Interviewer: The target is cell division protein ZapA from a Chitinophagales bacterium.

Target sequence: MSDTISINITIADRTYPIKVKANEQILIKEAERLINDKLYQFQMQFTGQEKLDYLAMSALMNVVEVMKINEEGTAVNEQVNKKLSEAELLVSEGLRKP

Starting antibody Fv: VH: QVQLVQSGAEVKKPGASVKVSCKASGYTFTGYSISWVRQAPGQGLEWMGVIFPDLGPKYAQKLQGRVTMTTDTSTSTAYMELRSLRSDDTAVYYCARLQYKALDVWGQGTTVTVSS VL: DIQMTQSPSSLSASVGDRVTITCRASEDISNYFSWYQQKPGKAPKLLIYAADDLQTGVPSRFSGSGSGTDFTLTISSLQPEDFATYYCQQSGNGFTFGQGTKLEIK

Folding the sequences together gives this model.
Amino acid sequence: MSDTISINITIADRTYPIKVKANEQILIKEAERLINDKLYQFQMQFTGQEKLDYLAMSALMNVVEVMKINEEGTAVNEQVNKKLSEAELLVSEGLRKP
Amino acid sequence: QVQLVQSGAEVKKPGASVKVSCKASGYTFTGYSISWVRQAPGQGLEWMGVIFPDLGPKYAQKLQGRVTMTTDTSTSTAYMELRSLRSDDTAVYYCARLQYKALDVWGQGTTVTVSS
Amino acid sequence: DIQMTQSPSSLSASVGDRVTITCRASEDISNYFSWYQQKPGKAPKLLIYAADDLQTGVPSRFSGSGSGTDFTLTISSLQPEDFATYYCQQSGNGFTFGQGTKLEIK
């Protein structure tokens, strides 16, 4: 696991050599794809802007999505905890019967 | 693995509409755009439009006003509807997944025949 | 409206030959360019994306080159399964396919 590899990533048509852990290569290439895909969506829908503008919009949309996912995760965790408490109560009631 | 499976062949009369479905599997549907491409008999490929997950559709200018592209994320299905059909709309219609700037996975195609 | 012109429209070649197909864009599209292969009755298959990147599962005898307006697909040693129609595509502003190049066995 001590292996670090050098890979190239391309964002907004600029290529960057980076060193990453071998087991993170897939995740990093997926992040590269997501940034470029969102950038491309803006480029296709809104012509006449600079590459930096499209990259800024991509960054904004991806960060908003992360913030929404985090908010949803908090709500799901609260619901799961409520369900576990309900199940614990049912088990406790069953054990008390003669 | 990654698959796009399209609805079956259609025979239509001029003036009618057709709605072709494209069901995706093997990947996170909302993470990718779907493009539609058609091919008339003996002819090349013609791009019809794309539907972006966050920004909605963009249509080829030639088809603007006659085509509607939608998705249903609960069933991982994309739809393309072409209205006011003409005989020169006879073609095989493909859906394809857009990854960045290329169409990396294609459906099997849906033959639409428009005849009087 | 970016036009894509392929050359040649058709080509006859023998197994083992080196084959080159070219595509010219009417304006600079950087590397927003792809090559597809299509066999009769089948959907197109992506071969090359970003002008020179090989799609997963495509044999290494296929290669792409070019940037800007002039692009080339090369098959280094033609195999029987390579006889098909090849399409280029720009994705810089909308999508436009070339008219196709039919590769036939000699």
């Amino acid at each position: 696991m001590s292996d670090t590899i050098s890979i190239n990533i391309t964002i907004a048509d600029r290529t960057y050599p980076i060193k990453v852990k071998a087991n993170e290569q897939i995740l990093i290439k997926e992040a590269e794809r997501l940034i470029n895909d969102k950038l491309y969506q803006f480029q296709m829908q809104f012509t006449g802007q600079e590459k930096l503008d499209y990259l800024a919009m991509s960054a904004l949309m991806n960060v908003v999505e992360v913030m929404k996912i985090n908010e949803e995760g908090t709500a799901v965790n609260e619901q799961v905890n409520k369900k576990l408490s309900e199940a614990e109560l049912l088990v406790s009631e069953g054990l008390r019967k003669p | 693995q990654v698959q796009l499976v399209q609805s079956g062949a259609e025979v239509k009369k001029p003036g009618a509409s057709v709605k072709v479905s494209c069901k995706a599997s093997g990947y996170t549907f909302t993470g990718y755009s779907i493009s539609w491409v058609r091919q008339a008999p003996g002819q090349g490929l013609e791009w019809m439009g794309v539907i972006f997950p966050d920004l909605g559709p963009k249509y080829a200018q030639k088809l603007q006003g006659r085509v509607t592209m939608t998705t249903d994320t609960s069933t991982s299905t994309a739809y393309m509807e072409l209205r006011s059909l003409r005989s020169d709309d006879t073609a095989v219609y493909y859906c394809a997944r857009l990854q960045y700037k290329a169409l990396d996975v294609w459906g099997q195609g849906t033959t639409v025949t428009v005849s009087s | 409206d970016i036009q894509m012109t392929q050359s040649p429209s058709s080509l006859s070649a023998s197994v083992g030959d080196r084959v080159t197909i070219t595509c010219r864009a009417s304006e600079d599209i950087s590397n927003y360019f792809s090559w597809y292969q299509q066999k009769p009755g089948k959907a197109p298959k992506l071969l090359i994306y970003a002008a020179d990147d090989l799609q997963t599962g495509v044999p290494s005898r296929f290669s792409g080159s070019g940037s800007g307006t002039d692009f080339t697909l090369t098959i280094s040693s033609l195999q029987p399964e390579d006889f098909a129609t090849y399409y280029c595509q720009q994705s810089g502003n909308g999508f436009t396919f070339g008219q196709g190049t039919k590769l036939e066995i000699k």

Designer: All structures and binding effects here, however plausible, are computed rather than measured.

Interviewer: Numbering sequentially along the binder's heavy chain (HC) and light chain (LC), what does HC K58L do?

Designer: It is predicted to bind more weakly than the start. The lysine, in CDR-H2, lies against target M44 and hydrogen bonds to its backbone. Leucine keeps the packing, but its side chain cannot donate that bond, which probably explains the loss. The starting design remains the current lead.

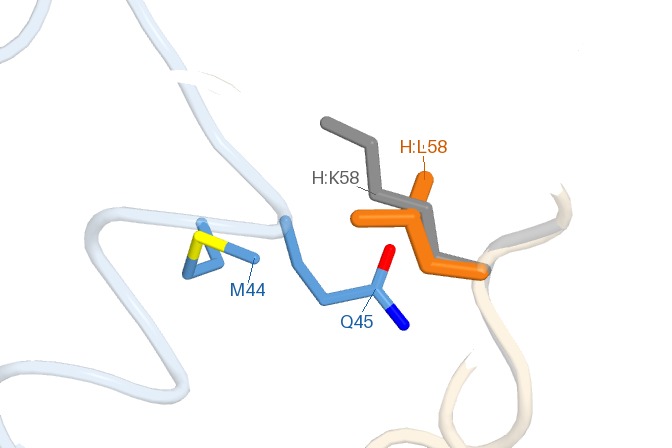
HC K58L near target M44 and Q45, with the old binder laid onto the new pose, the old side chain gray, the new one orange and target residues blue. Here and below, any dashes link polar atoms that lie close in one sampled model; a bond that most other predictions lack is treated as absent in the text.

Interviewer: What about HC K101R, in CDR-H3?

Designer: This one is predicted to bind more tightly and becomes the current lead. Lysine forms a salt bridge with target D13, whereas arginine rests against target Y40 and hydrogen bonds to target Q43. The charge is unchanged, so the benefit may come from the flat guanidinium group, which suits both an aromatic ring and an amide. Elsewhere, HC Y100 loses its bond to target D13, and HC W47 meets target M44.

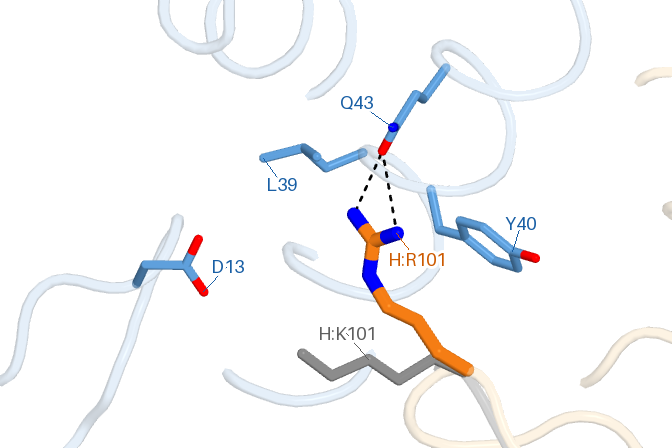
HC K101R with target D13, L39, Y40 and Q43.

Interviewer: And HC R101N at the same position?

Designer: Predicted binding is weaker, so arginine stays. Asparagine still touches target Y40, but the hydrogen bond to target Q43 disappears. Polarity alone seems insufficient, perhaps because this shorter side chain cannot span both residues.

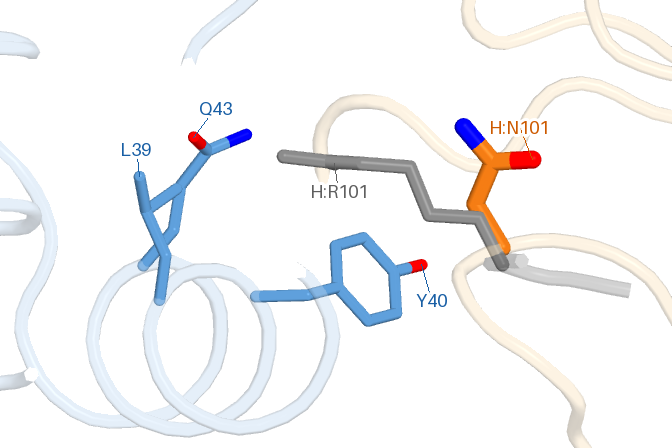
HC R101N with target L39, Y40 and Q43.

Interviewer: How does HC Y32I + LC G94L fare?

Designer: The pair is expected to bind more weakly and is dropped. In CDR-H1, tyrosine lies against target R33, while isoleucine finds no lasting contact, and neighbouring HC G31 loses its backbone bond to that arginine. In CDR-L3, leucine preserves glycine's backbone hydrogen bond to target Y40. The changes around target R33 are a plausible cause, but this trial does not separate the edits.

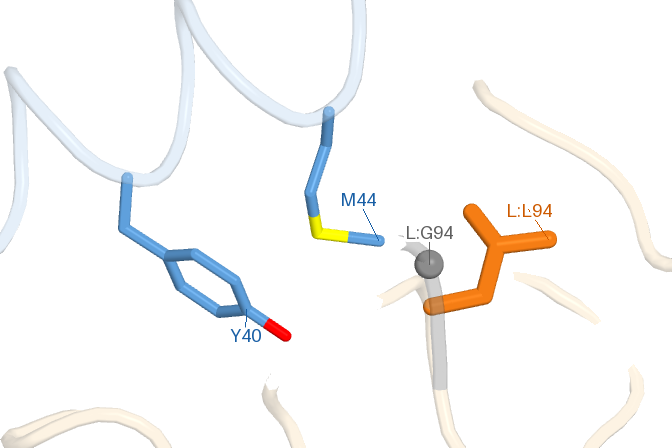
LC G94L with target Y40 and M44.

Interviewer: What happens with HC Y100Q + LC Y32K?

Designer: Together they are predicted to bind more tightly, and both enter the current lead. In CDR-H3, glutamine gives up tyrosine's packing against target R33 but retains the backbone hydrogen bond to target D37. In CDR-L1, lysine replaces tyrosine's hydrogen bond and packing at target D13 with a salt bridge. That acidic loop residue thus regains a positive partner, and HC S33 also picks up a bond to target Q41. The charge pairing may help, though neither edit can take the credit alone.

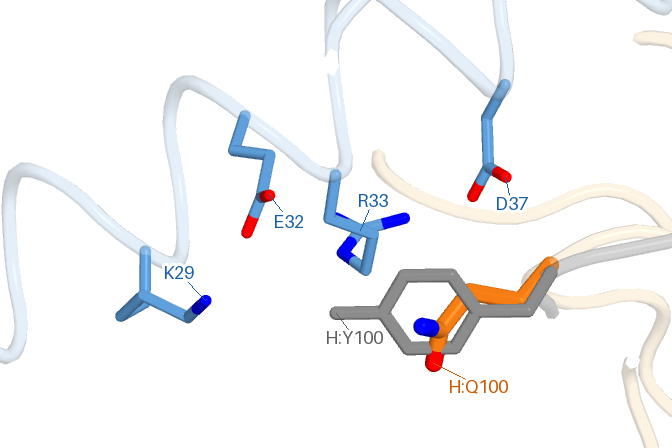
HC Y100Q with target K29, E32, R33 and D37.

Interviewer: What comes of HC R101M + LC G94S?

Designer: Computed binding is far weaker, and neither edit is kept. Methionine covers target Y40 as arginine does, but makes no hydrogen bond to target Q43. Serine loses glycine's backbone bond to target Y40 and only grazes target M44. Either missing bond could matter, since both help fasten the binder to the same stretch of helix.

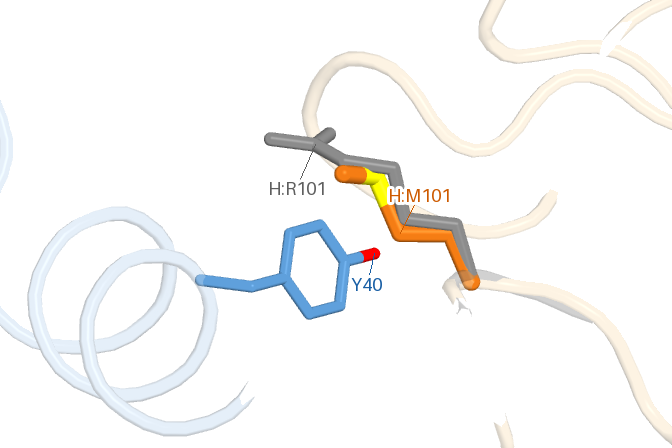
HC R101M beside target Y40, with the old binder laid onto the new pose.

Interviewer: And LC K32N by itself?

Designer: That variant is predicted to bind much more weakly, so lysine stays. The salt bridge to target D13 gives way to a glancing contact from the shorter, neutral asparagine. As a single edit, it shows that this position matters in the predictions, probably through lysine's reach and charge.

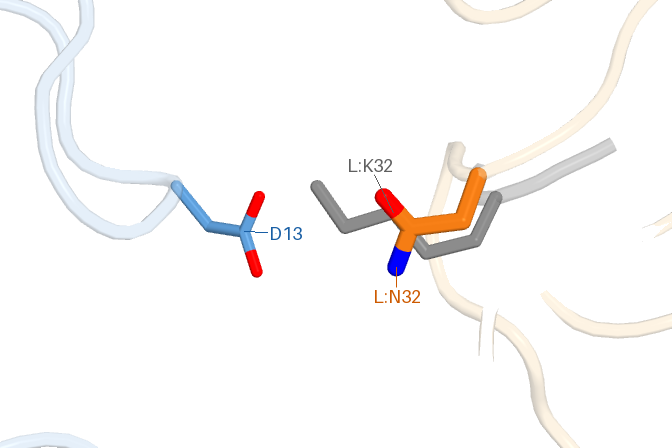
LC K32N with target D13.

Interviewer: What does LC G92E do in CDR-L3?

Designer: It weakens predicted binding and is set aside. Glycine has no stable target contact in the current lead, while glutamate gains a backbone hydrogen bond to target Q43, and LC F95 gains packing against target Y40 and M44. LC S91 trades its packing on target Y40 for a backbone bond. These contacts do not explain the result.

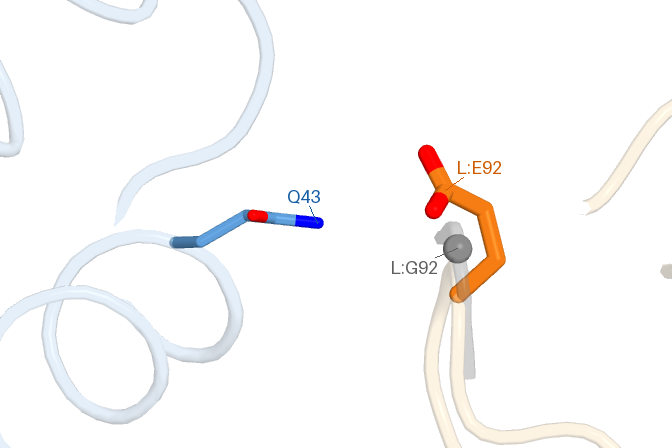
LC G92E with target Q43.

Interviewer: How about HC Y32H?

Designer: Predicted binding is essentially unchanged, and the current lead keeps tyrosine. Histidine lies against target R33 just as tyrosine does, and HC Q100 now touches that arginine too. Either flat ring seems able to serve here, which would fit isoleucine's earlier failure to hold the contact.

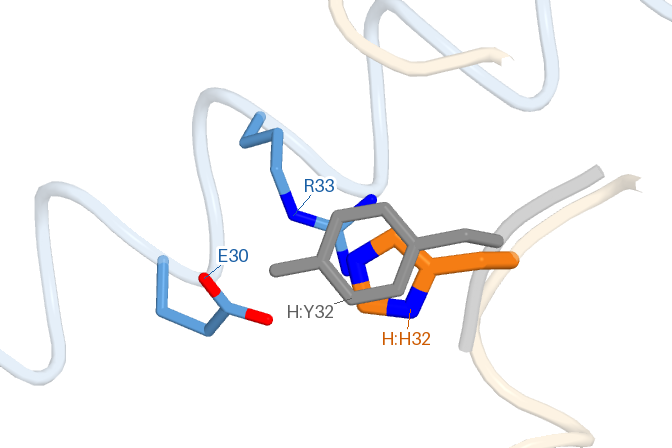
HC Y32H with target E30 and R33.

Interviewer: What is the effect of HC P57I, in CDR-H2?

Designer: The design is predicted to bind more tightly, making it the current lead. Both residues form a backbone hydrogen bond to target Q45, so the differences lie elsewhere. HC F52 leaves target M44 and settles against target D37 and K38, while HC L55 also reaches target K38. HC S33 loses its bond to target Q41, and HC W47 its contact with target M44. Removing proline's constraint may let the loop seat its hydrophobic side chains better along the helix.

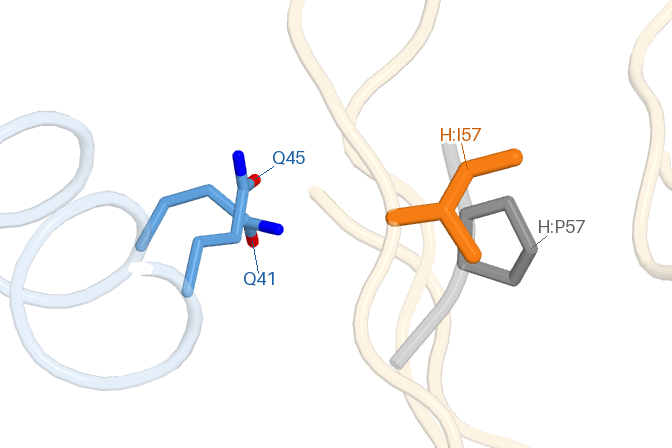
HC P57I with target Q41 and Q45.

Interviewer: And HC F52L in that loop?

Designer: Much weaker binding is predicted, so phenylalanine stays. Leucine keeps the contacts with target K38 and Q41 but no longer reaches target D37, and HC L55 comes away from target Q41. Although those target residues are polar, their side-chain carbons offer a surface that a broad ring probably covers better than a smaller, branched group.

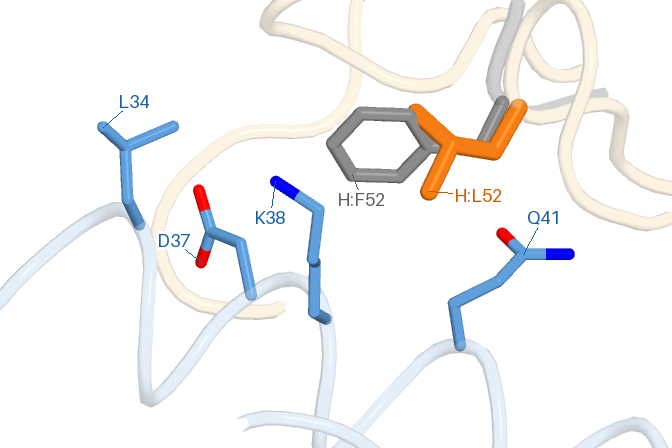
HC F52L with target L34, D37, K38 and Q41.

Interviewer: Where does HC Q99F + HC Q100H come out?

Designer: This CDR-H3 pair is modelled as binding far more weakly and is not carried forward. Phenylalanine lies against target R33, as HC Q99 does. Histidine also meets target R33, but loses the backbone bond that HC Q100 makes to target D37. CDR-H2 loosens too, shedding contacts with target D37, Q45 and M61. The added rings may shift the whole binder, though their separate effects are unknown.

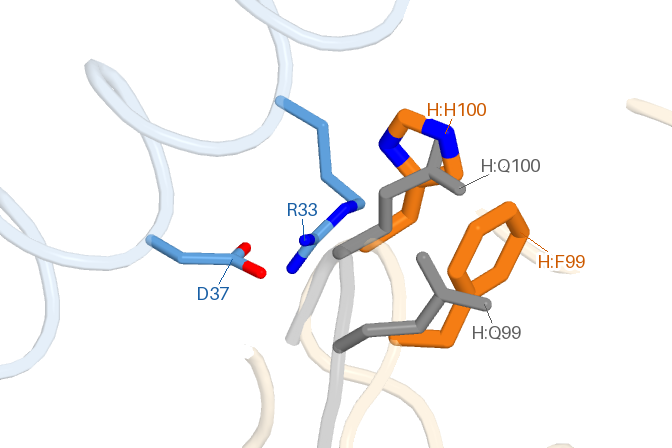
HC Q99F + HC Q100H with target R33 and D37.

Interviewer: What does HC F52V give?

Designer: It is predicted to bind far more weakly, leaving the current lead in place. Phenylalanine spans target D37, K38 and Q41, but the valine variant cannot be placed reliably on the target, so its contacts are unknown. Together with the leucine result, this suggests that the position needs more than a small hydrophobic side chain.

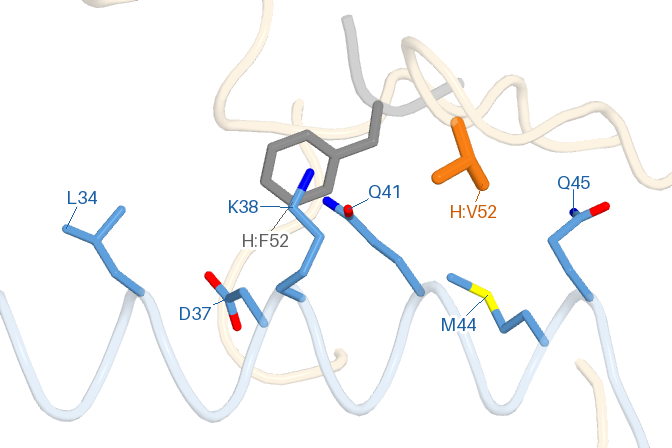
HC F52V with target L34, D37, K38, Q41, M44 and Q45.

Interviewer: How does HC R101H + LC F95Y compare?

Designer: Expected binding is much weaker, and both edits are dropped. In the current lead, arginine engages target Y40 and Q43, while the CDR-L3 phenylalanine only brushes target Y40. The variant's pose is too uncertain to say what replaces those contacts, and neither edit can be blamed alone.

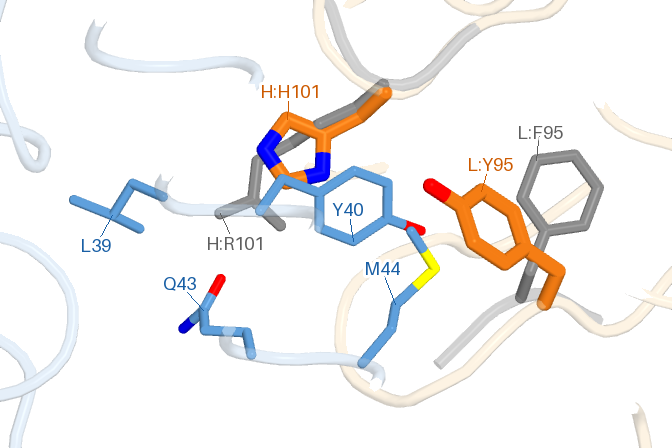
HC R101H + LC F95Y, laid onto the earlier design's pose, with target L39, Y40, Q43 and M44.

Interviewer: And HC R101F?

Designer: It is predicted to bind far more weakly, so arginine is retained. No trustworthy pose emerges from which to read new contacts. Phenylalanine could in principle lie against target Y40, but it lacks arginine's charge and cannot donate the hydrogen bond to target Q43, which may be the problem.

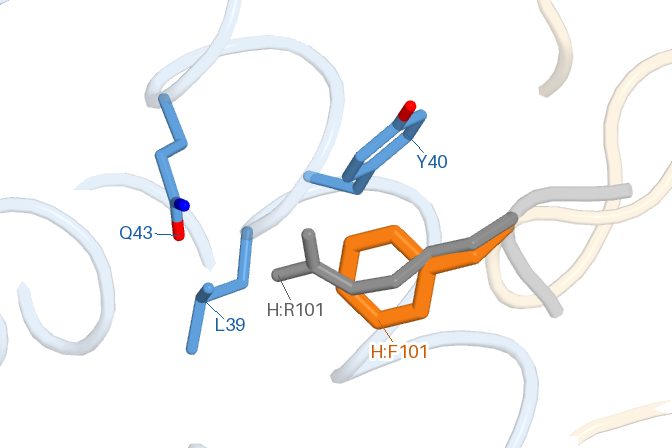
HC R101F with target L39, Y40 and Q43.

Interviewer: Which design is best overall?

Designer: The one carrying HC P57I + HC Y100Q + HC K101R + LC Y32K. It is predicted to bind far more tightly than the start, and its interface is modelled with confidence.

Final sequence: VH: QVQLVQSGAEVKKPGASVKVSCKASGYTFTGYSISWVRQAPGQGLEWMGVIFPDLGIKYAQKLQGRVTMTTDTSTSTAYMELRSLRSDDTAVYYCARLQQRALDVWGQGTTVTVSS VL: DIQMTQSPSSLSASVGDRVTITCRASEDISNKFSWYQQKPGKAPKLLIYAADDLQTGVPSRFSGSGSGTDFTLTISSLQPEDFATYYCQQSGNGFTFGQGTKLEIK

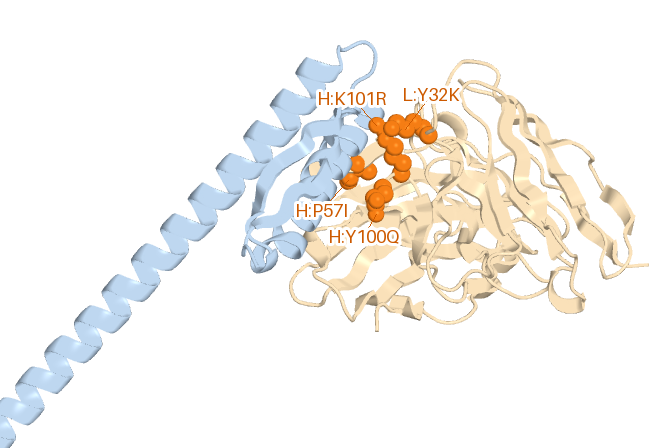
The whole final complex, with the target pale blue, the binder pale orange and side chains that differ from the start as orange spheres.

Interviewer: What does this target want from a binder?

Designer: The predictions favor a binder that covers the helical surface from target E30 to Q45 and also reaches target D13. Single edits give the clearest support to arginine at HC 101, spanning target Y40 and Q43, to lysine at LC 32, pairing with target D13, and to phenylalanine at HC 52, lying across target D37, K38 and Q41. Isoleucine is favored over proline at HC 57, apparently for how the surrounding loop settles, and either tyrosine or histidine suits HC 32 beside target R33.

The final model also has HC L55 against target K38, Q41, F42 and M61, and HC L98 against target Y40, though neither leucine is varied. Backbone hydrogen bonds run from HC Q100 to target D37 and from LC G94 to target Y40.

The predictions argue against smaller aliphatic residues at HC 52, a short neutral residue at LC 32, leucine at HC 58, glutamate at LC 92, rings at HC 99 and 100 together, and replacements at HC 101 that give up the bond to target Q43.